The target is a bacterial IS200/IS605 family transposase, and the binder is a 72-residue minibinder.

Target sequence: MRHNKLALYAHFIWSTWDREWLISPEIERRLWRAIQSEAELHGCDVIAVGGIEDHVHLLVSFPPTVAISFILKQVKGVSSLFANAELGMDGSFKWQGGYAAFSVSRWDVKKLKNYIQNQRQHHENGTTKPELELSDSDE

Starting binder sequence: EPTLTVEETIAAYEAFLAEFGVVPTELVRETLEATSAEEAIFVYNPNDGEGPGEPTEEDRANAVVLVYRVRR

The predicted pose of the binder on its target:
Amino acid sequence: MRHNKLALYAHFIWSTWDREWLISPEIERRLWRAIQSEAELHGCDVIAVGGIEDHVHLLVSFPPTVAISFILKQVKGVSSLFANAELGMDGSFKWQGGYAAFSVSRWDVKKLKNYIQNQRQHHENGTTKPELELSDSDE
Amino acid sequence: EPTLTVEETIAAYEAFLAEFGVVPTELVRETLEATSAEEAIFVYNPNDGEGPGEPTEEDRANAVVLVYRVRR
């Protein structure tokens, strides 16, 4: 085994410019794929990517040899060019400059993955429970 | 790096948001309340919103990075 098989998990959140609703349902899956591919190109293992019209969540296991700022620059830069050149946005797609990042313990990874994969349902329902519940309550 | 409670970290983010306009506070709150995150980093970087490429010296000088340990 290599010395550098450490699993460092990070959760990133960023938004579109001025929180404009630029990520339509029509483009979102191809946009997520572009984000995932670029992160993987630079050595991340992408656990989840998701979001709604105005923001993105990215959960990765993170190589110790690559700076967070570099990964976010590449992922955001490549995905915005892709949206404009290939997804029909024609220069109207822009990210807000910056992001929030959080360390993630390995025990939170599954819960956070589920939260990210259900972003549209979460925001449509106003759900405040981040963990997956399998309750069969009569609500 | 300063050590803050969850509520102090949210308050620090809200002050940061008012100045730099990144993600809404409720997403930060949801993350901090849903996980046991021990570190939070808030970044403004105009270069990463403009597309890929090498940052200039001015871009690097204009980046703002705030790092907090989160005390539970």
């Amino acid at each position: 085994m290599r010395h550098n098989k450490l699993a460092l998990y990070a959760h990133f959140i960023w938004s579109t410019w001025d929180r404009e609703w630029l990520i339509s349902p029509e483009i979102e899956r191809r946009l997520w794929r572009a984000i995932q591919s670029e992160a993987e190109l630079h050595g991340c293992d992408v656990i989840a990517v998701g979001g709604i019209e105005d923001h993105v969540h990215l959960l990765v296991s993170f190589p110790p040899t690559v700076a967070i700022s570099f990964i976010l620059k590449q992922v955001k830069g490549v995905s915005s060019l892709f949206a404009n050149a290939e997804l029909g946005m024609d220069g109207s797609f822009k990210w807000q400059g910056g992001y929030a990042a959080f360390s993630v313990s390995r025990w939170d990874v599954k819960k956070l993955k589920n939260y990210i994969q259900n972003q549209r349902q979460h925001h449509e329902n106003g759900t405040t429970k981040p963990e997956l519940e399998l309750s069969d309550s009569d609500e | 790096e300063p050590t803050l409670t969850v509520e102090e970290t949210i308050a620090a983010y809200e002050a940061f948001l008012a100045e730099f306009g990144v993600v809404p506070t409720e997403l930060v709150r949801e993350t901090l309340e849903a996980t046991s995150a021990e570190e939070a980093i808030f970044v403004y970087n105009p270069n990463d919103g403009e597309g890929p490429g090498e940052p200039t010296e001015e871009d690097r000088a204009n980046a703002v990075v705030l790092v907090y340990r989160v005390r539970r």

Every structure and binding outcome below is computed, not measured, so experiments could tell a different story.

## V28R + A34D

The starting design is the first parent. Both replacements fall in its helix 2. V28 packs against the target's F102, while A34 uses its backbone to hydrogen-bond with the target's K111. Does the V28R + A34D design gain or lose affinity for the target?

It is predicted to lose affinity, by a large margin, so the parent stays. The model no longer settles on a reliable placement for the binder. One plausible reason is that V28R puts a charge where a greasy side chain met an aromatic ring, though the pair can't be separated.

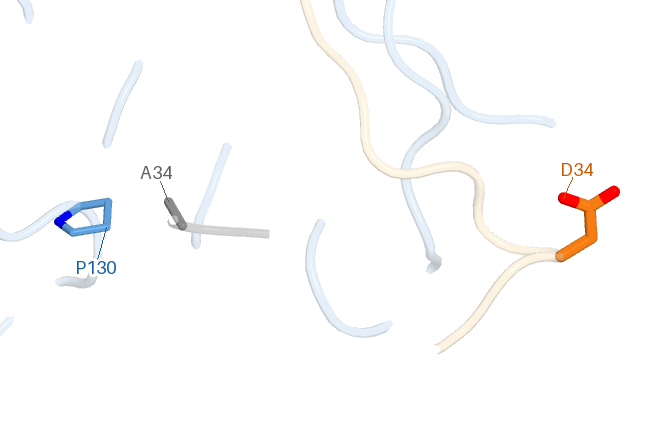
Close-up of A34D laid onto the earlier design's pose, near target residue P130, with the old side chain in gray, the new one in orange and the target in blue. Throughout, dashed lines are the polar contacts of just the one model drawn; the text counts only contacts that most of the models share.

## G21A + L27I

G21 sits in a loop and only grazes the target's Q96. L27, in helix 2, packs on the target's I13 and H55. Is binding impaired by G21A + L27I?

Yes, and severely, according to the prediction; the parent is kept. No trustworthy pose emerges. Both replacements are chemically mild, and the old contacts don't explain so large a loss.

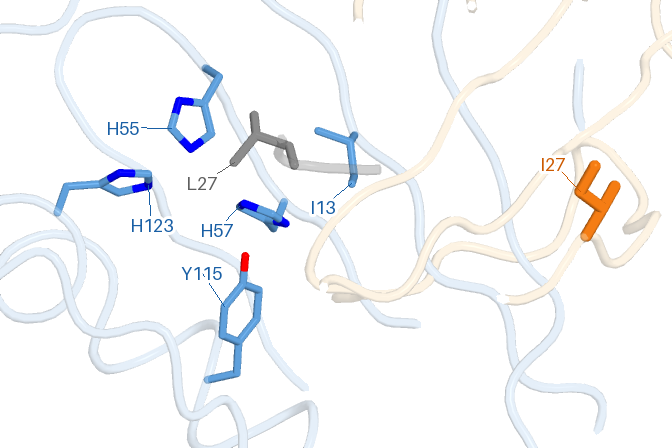
L27I laid onto the earlier design's pose, with target residues I13, H55, H57, Y115 and H123.

## T31I + I41W

T31, in helix 2, packs on the target's H11 and F102. I41, in strand 2, pairs backbone to backbone with the target's A101. Stronger binder, weaker binder, or no change?

Stronger binder, the model predicts, and both replacements carry forward into a new parent. W41 keeps the pairing with A101 and now also packs on I68, A101, F102 and S103. I31 keeps its two contacts and adds Y115. Elsewhere, F20 gains a backbone hydrogen bond to Q96, while L27 loses its packing on I13. The likely reason is extra greasy and aromatic surface, but the two replacements were not tested apart.

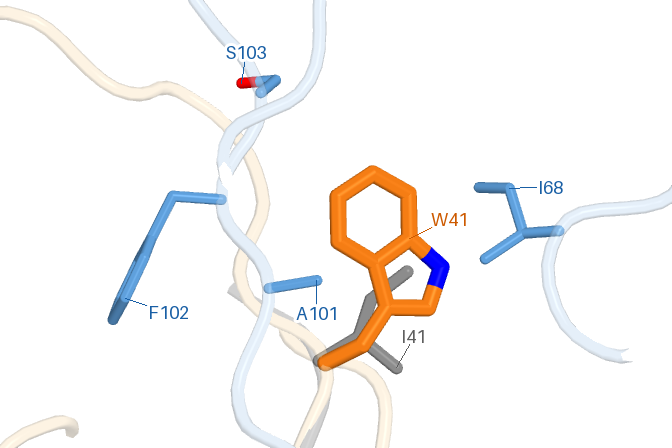
I41W with target residues I68, A101, F102 and S103.

## A34I + D48Q

A34 still hydrogen-bonds to K111 through its backbone. D48, in a loop, forms a salt bridge with the target's K76, packs on K73, K76 and G97, and pairs with G77 through its backbone. What is the effect of A34I + D48Q on binding?

Negative, by prediction, and strongly so; the parent stands. The binder shifts on the target. I34 has no lasting contact, and Q48 merely brushes K94 and W95. F20, V23 and T35 each lose a contact too. A likely factor is that neutral glutamine cannot replace aspartate's salt bridge to a lysine.

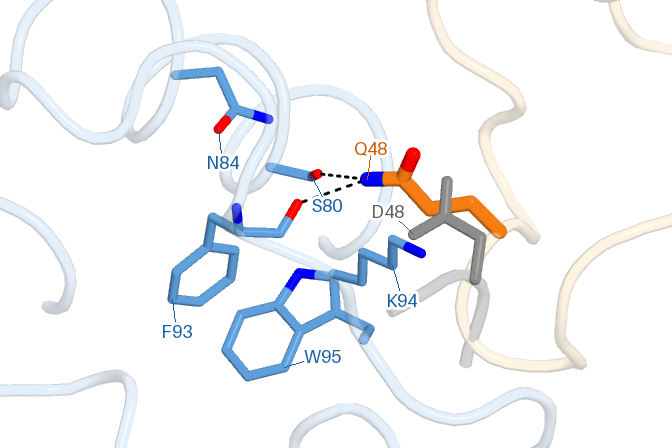
D48Q, with the old binder laid onto the new pose, near target residues S80, N84, F93, K94 and W95.

## S36F + D59V

S36 is a loop residue whose side chain hydrogen-bonds to the target's S105 and D108, with a further backbone bond to D108. D59, in helix 3, has no steady contact with the target. Does this design gain or lose affinity?

A large loss of affinity is predicted, and the parent remains. The model can't place this binder dependably. Phenylalanine's side chain cannot form the hydrogen bonds that serine's did, which may be part of the problem.

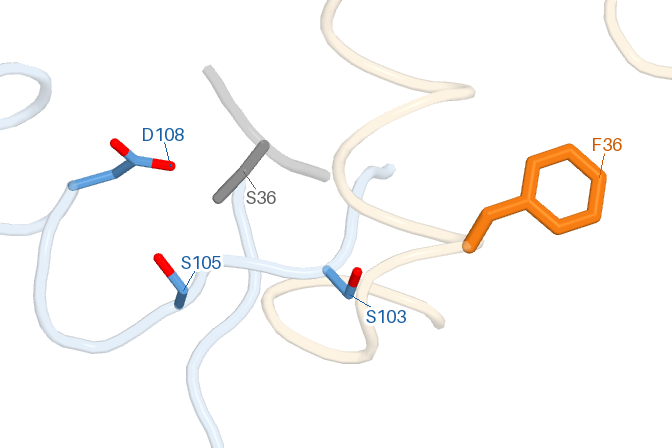
S36F laid onto the earlier design's pose, with target residues S103, S105 and D108.

## A34M + E54V

This design returns to A34 and its backbone bond to K111, and adds a replacement at E54, a loop residue that packs on the target's F70. Is binding impaired by A34M + E54V?

No, it is predicted to be roughly preserved. With no improvement, neither replacement is carried forward. M34 keeps the backbone bond and adds packing on K111 and Y115. V54, however, only skims K73 and Q74, and D48 no longer packs on K73. Gains and losses may simply offset each other.

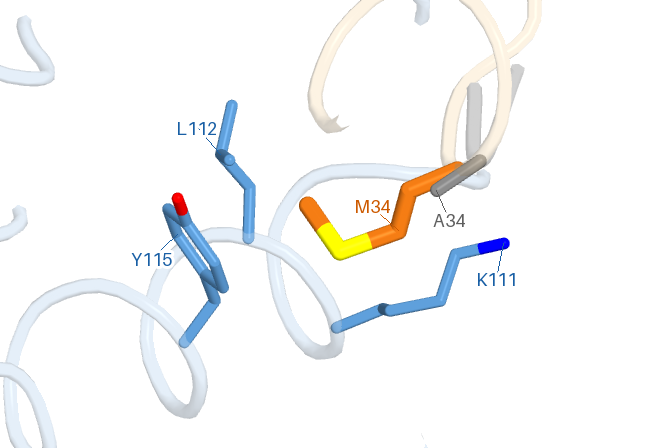
A34M with target residues K111, L112 and Y115.

## Y13R + Y44S

Y13, in helix 1, lightly touches the target's A100. Y44, in strand 2, packs on G97. Which bin does this design belong in: stronger, weaker, or no change?

Weaker binder, by a wide predicted margin, so the parent is unchanged. R13 finds no stable partner, and S44 just grazes G98. V22 gains a backbone bond to S15 and V23 gains packing on A100, but V23 loses W14 and S15, and F20 loses its bond to Q96. Serine offers far less surface than tyrosine, which may contribute.

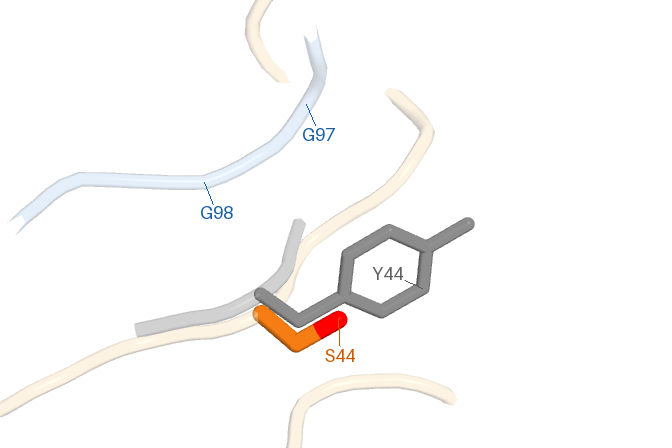
Y44S with target residues G97 and G98.

## F42Y + P55A

F42, in strand 2, packs on the target's A100 and F102. P55, in a loop, packs on K73. What do these replacements do to binding?

The predicted answer is negative, with a large drop, and the parent holds. No convincing pose is found. F42Y adds a polar hydroxyl to a side chain that was making greasy contacts, a possible cause, though P55A changed as well.

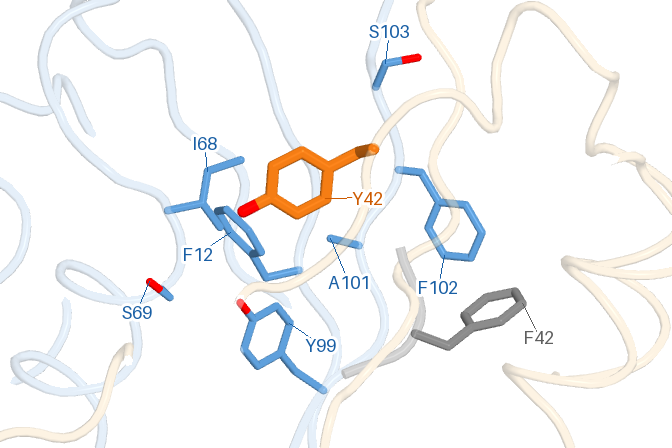
F42Y laid onto the earlier design's pose, with target residues F12, I68, S69, Y99, A101, F102 and S103.

## F42V + D48H

Here F42, with its packing on A100 and F102, is replaced along with D48, which holds the salt bridge to K76. Is affinity gained or lost?

Lost, and heavily, in the model's estimate; the parent stays in place. The binder's position becomes uncertain. Valine is smaller than phenylalanine and has no aromatic ring, while histidine lacks aspartate's negative charge. Either change could matter.

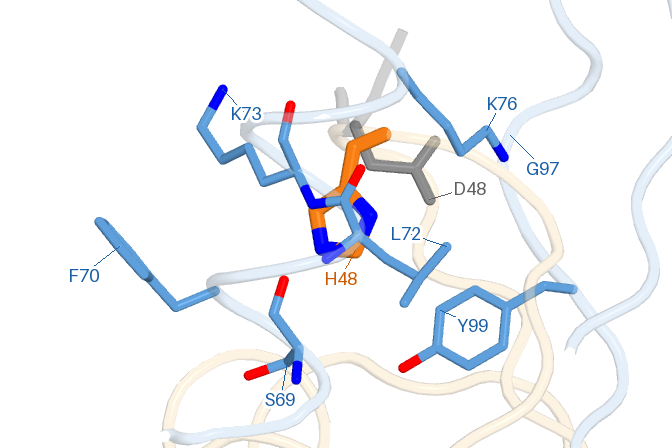
D48H laid onto the earlier design's pose, with target residues S69, F70, L72, K73, K76, G97 and Y99.

## A34Y + F42M

A34 contributes its backbone bond to K111, and F42 its packing on A100 and F102. Does A34Y + F42M impair binding?

Yes, the prediction is a severe impairment, and the parent is retained. Again the model offers no pose worth trusting. Methionine is greasy but not aromatic, so it may not replace phenylalanine well. The much larger tyrosine at position 34 could equally be responsible.

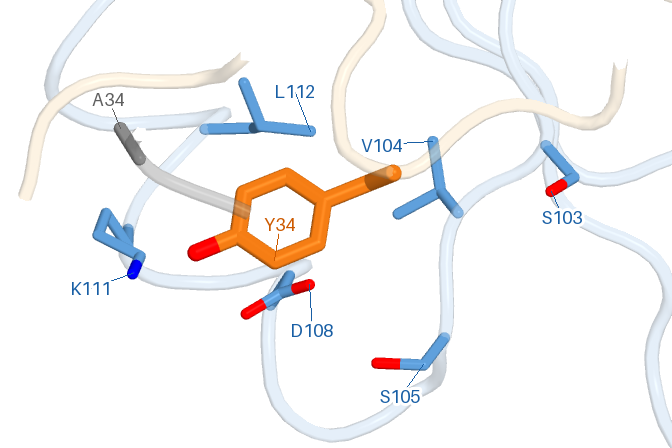
A34Y laid onto the earlier design's pose, with target residues S103, V104, S105, D108, K111 and L112.

## I31V + F42Y

I31 packs on the target's H11, F102 and Y115; F42 packs on A100 and F102. Would you sort this design as stronger, weaker, or unchanged?

The model sorts it as much weaker, so the parent keeps both original residues. The predicted placement is unreliable. Valine is only slightly smaller than isoleucine, and the added polarity of F42Y may weigh more, but this pair cannot prove it.

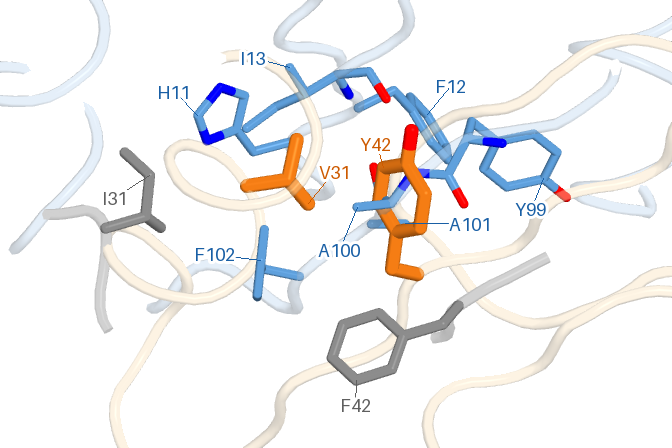
I31V and F42Y laid onto the earlier design's pose, with target residues H11, F12, I13, Y99, A100, A101 and F102.

## G21R + D48N

G21 grazes Q96 from its loop. D48 supplies the salt bridge to K76, along with packing and backbone pairing nearby. What is the effect of replacing both?

Negative: a large loss is predicted, and the parent stays. The model cannot fix the binder in place. Asparagine is close to aspartate in size but carries no charge, so losing the salt bridge is a reasonable suspect. Arginine's bulk at position 21 is another.

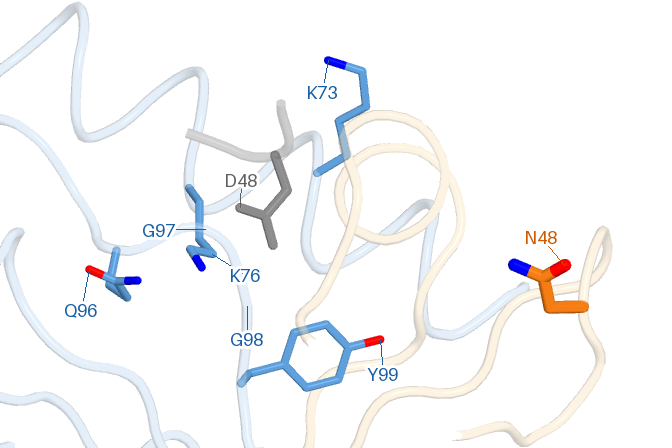
D48N laid onto the earlier design's pose, with target residues K73, K76, Q96, G97, G98 and Y99.

## V43D + G49W

V43, in strand 2, pairs with the target's Y99 through its backbone and packs on it as well. G49, in a loop, lightly touches K76, G77, S80 and W95. Does this design gain or lose affinity?

It loses a great deal, as modelled, and the parent is kept. No dependable pose remains. Aspartate places a charge where a greasy side chain met tyrosine, which probably hurts, but tryptophan is also a drastic change from glycine.

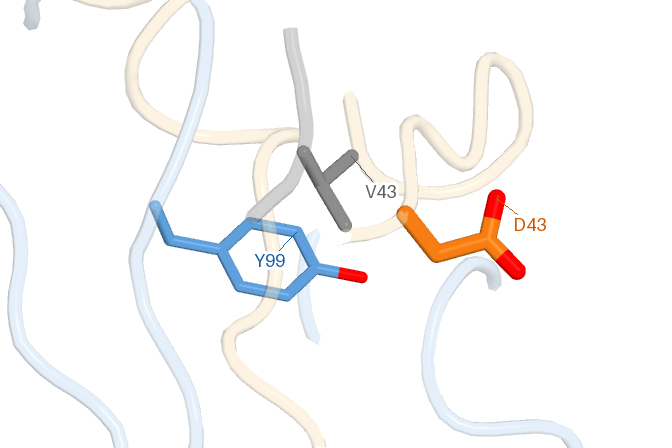
V43D laid onto the earlier design's pose, with target residue Y99.

## A37I + E38N

A37 and E38 are neighbors in a loop. A37 brushes F102, S103 and D108, while E38 hydrogen-bonds to S103 through its backbone. Is binding impaired by replacing both?

Yes, badly, by prediction; the parent carries on. Yet I37 packs more firmly on F102 and S103, and N38 still bonds to S103, now through its side chain rather than its backbone. D48 loses its packing on K73. These contacts don't account for the size of the drop.

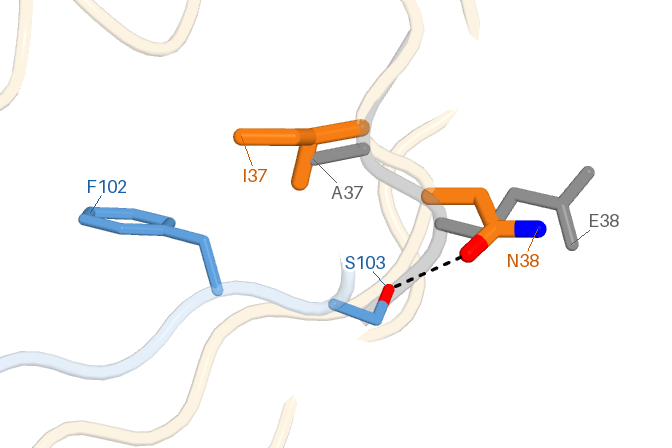
A37I and E38N with target residues F102 and S103.

## L27H + F42Y

In the current parent, L27 packs on H55, and F42 packs on A100 and F102. Stronger, weaker, or no change?

Weaker, and by a lot, the model predicts, leaving the parent as it was. The pose is not credible. Both replacements bring polarity to greasy contact points, a likely but unproven reason.

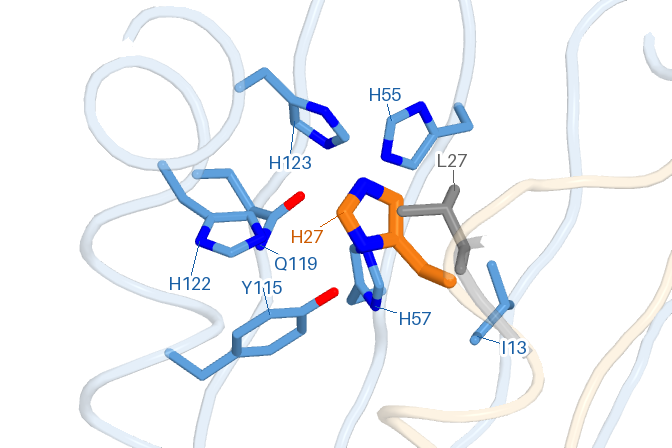
L27H laid onto the earlier design's pose, with target residues I13, H55, H57, Y115, Q119, H122 and H123.

## L17D + E30P

L17, in helix 1, has no steady contact with the target. E30, in helix 2, hydrogen-bonds through its side chain to the target's Y115 and H122. What is the effect of L17D + E30P?

Positive, by prediction, and both replacements are carried forward. D17 still has no steady contact, and P30 only grazes L134. V22 gains a backbone bond to S15, and both V22 and V23 now pack on Y99. In exchange, F20 loses its bond to Q96, V23 its packing on S15, and I31 its packing on Y115. The contacts don't show which replacement helps, or why.

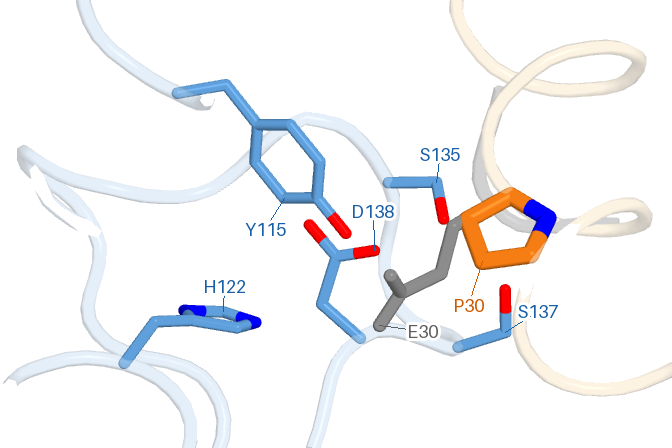
E30P with target residues Y115, H122, S135, S137 and D138.

## The best design

The L17D + E30P design is the overall best, carrying T31I and I41W as well. It is predicted to bind far better than the start.

Final binder sequence: EPTLTVEETIAAYEAFDAEFGVVPTELVRPILEATSAEEAWFVYNPNDGEGPGEPTEEDRANAVVLVYRVRR

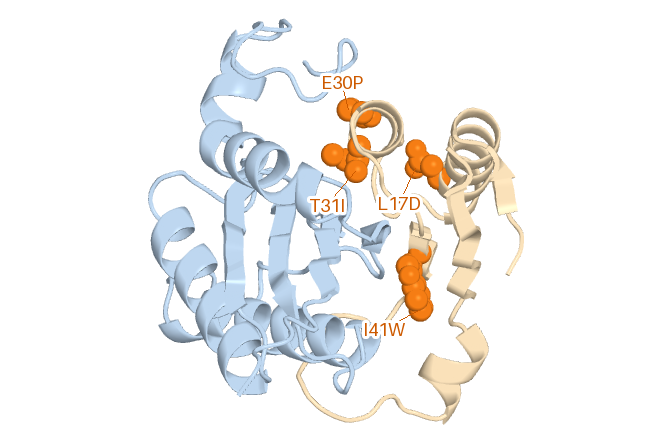
The whole final complex, with the target in pale blue, the binder in pale orange and the side chains that differ from the start as orange spheres.

## What this target wants from a binder

The predictions favor a greasy face on helix 2. V28, I31 and L32 meet F102, and L27 meets H55. Isoleucine at 31 arrived in a winning pair, while the replacements tried at 27 and 28 all fell in losing ones.

Strand 2 should keep its backbone pairing with Y99, A101 and S103. Tryptophan suits position 41, where it covers I68 and A101, and a greasy residue suits 43, against Y99. Phenylalanine looks like the safe choice at 42: tyrosine, valine and methionine all appeared in failed designs, though always with a partner.

In the loops, keep aspartate at 48 for its salt bridge to K76; glutamine, histidine and asparagine each came with a large predicted loss, again never alone. Keep serine at 36, near D108. Position 34 tolerated methionine, but designs with aspartate, isoleucine or tyrosine there fared badly.

What to avoid, then, is charge or added polarity facing F102 and Y99, and the loss of negative charge beside K76. A side-chain hydrogen bond is not always essential, though: the best design gave up E30's.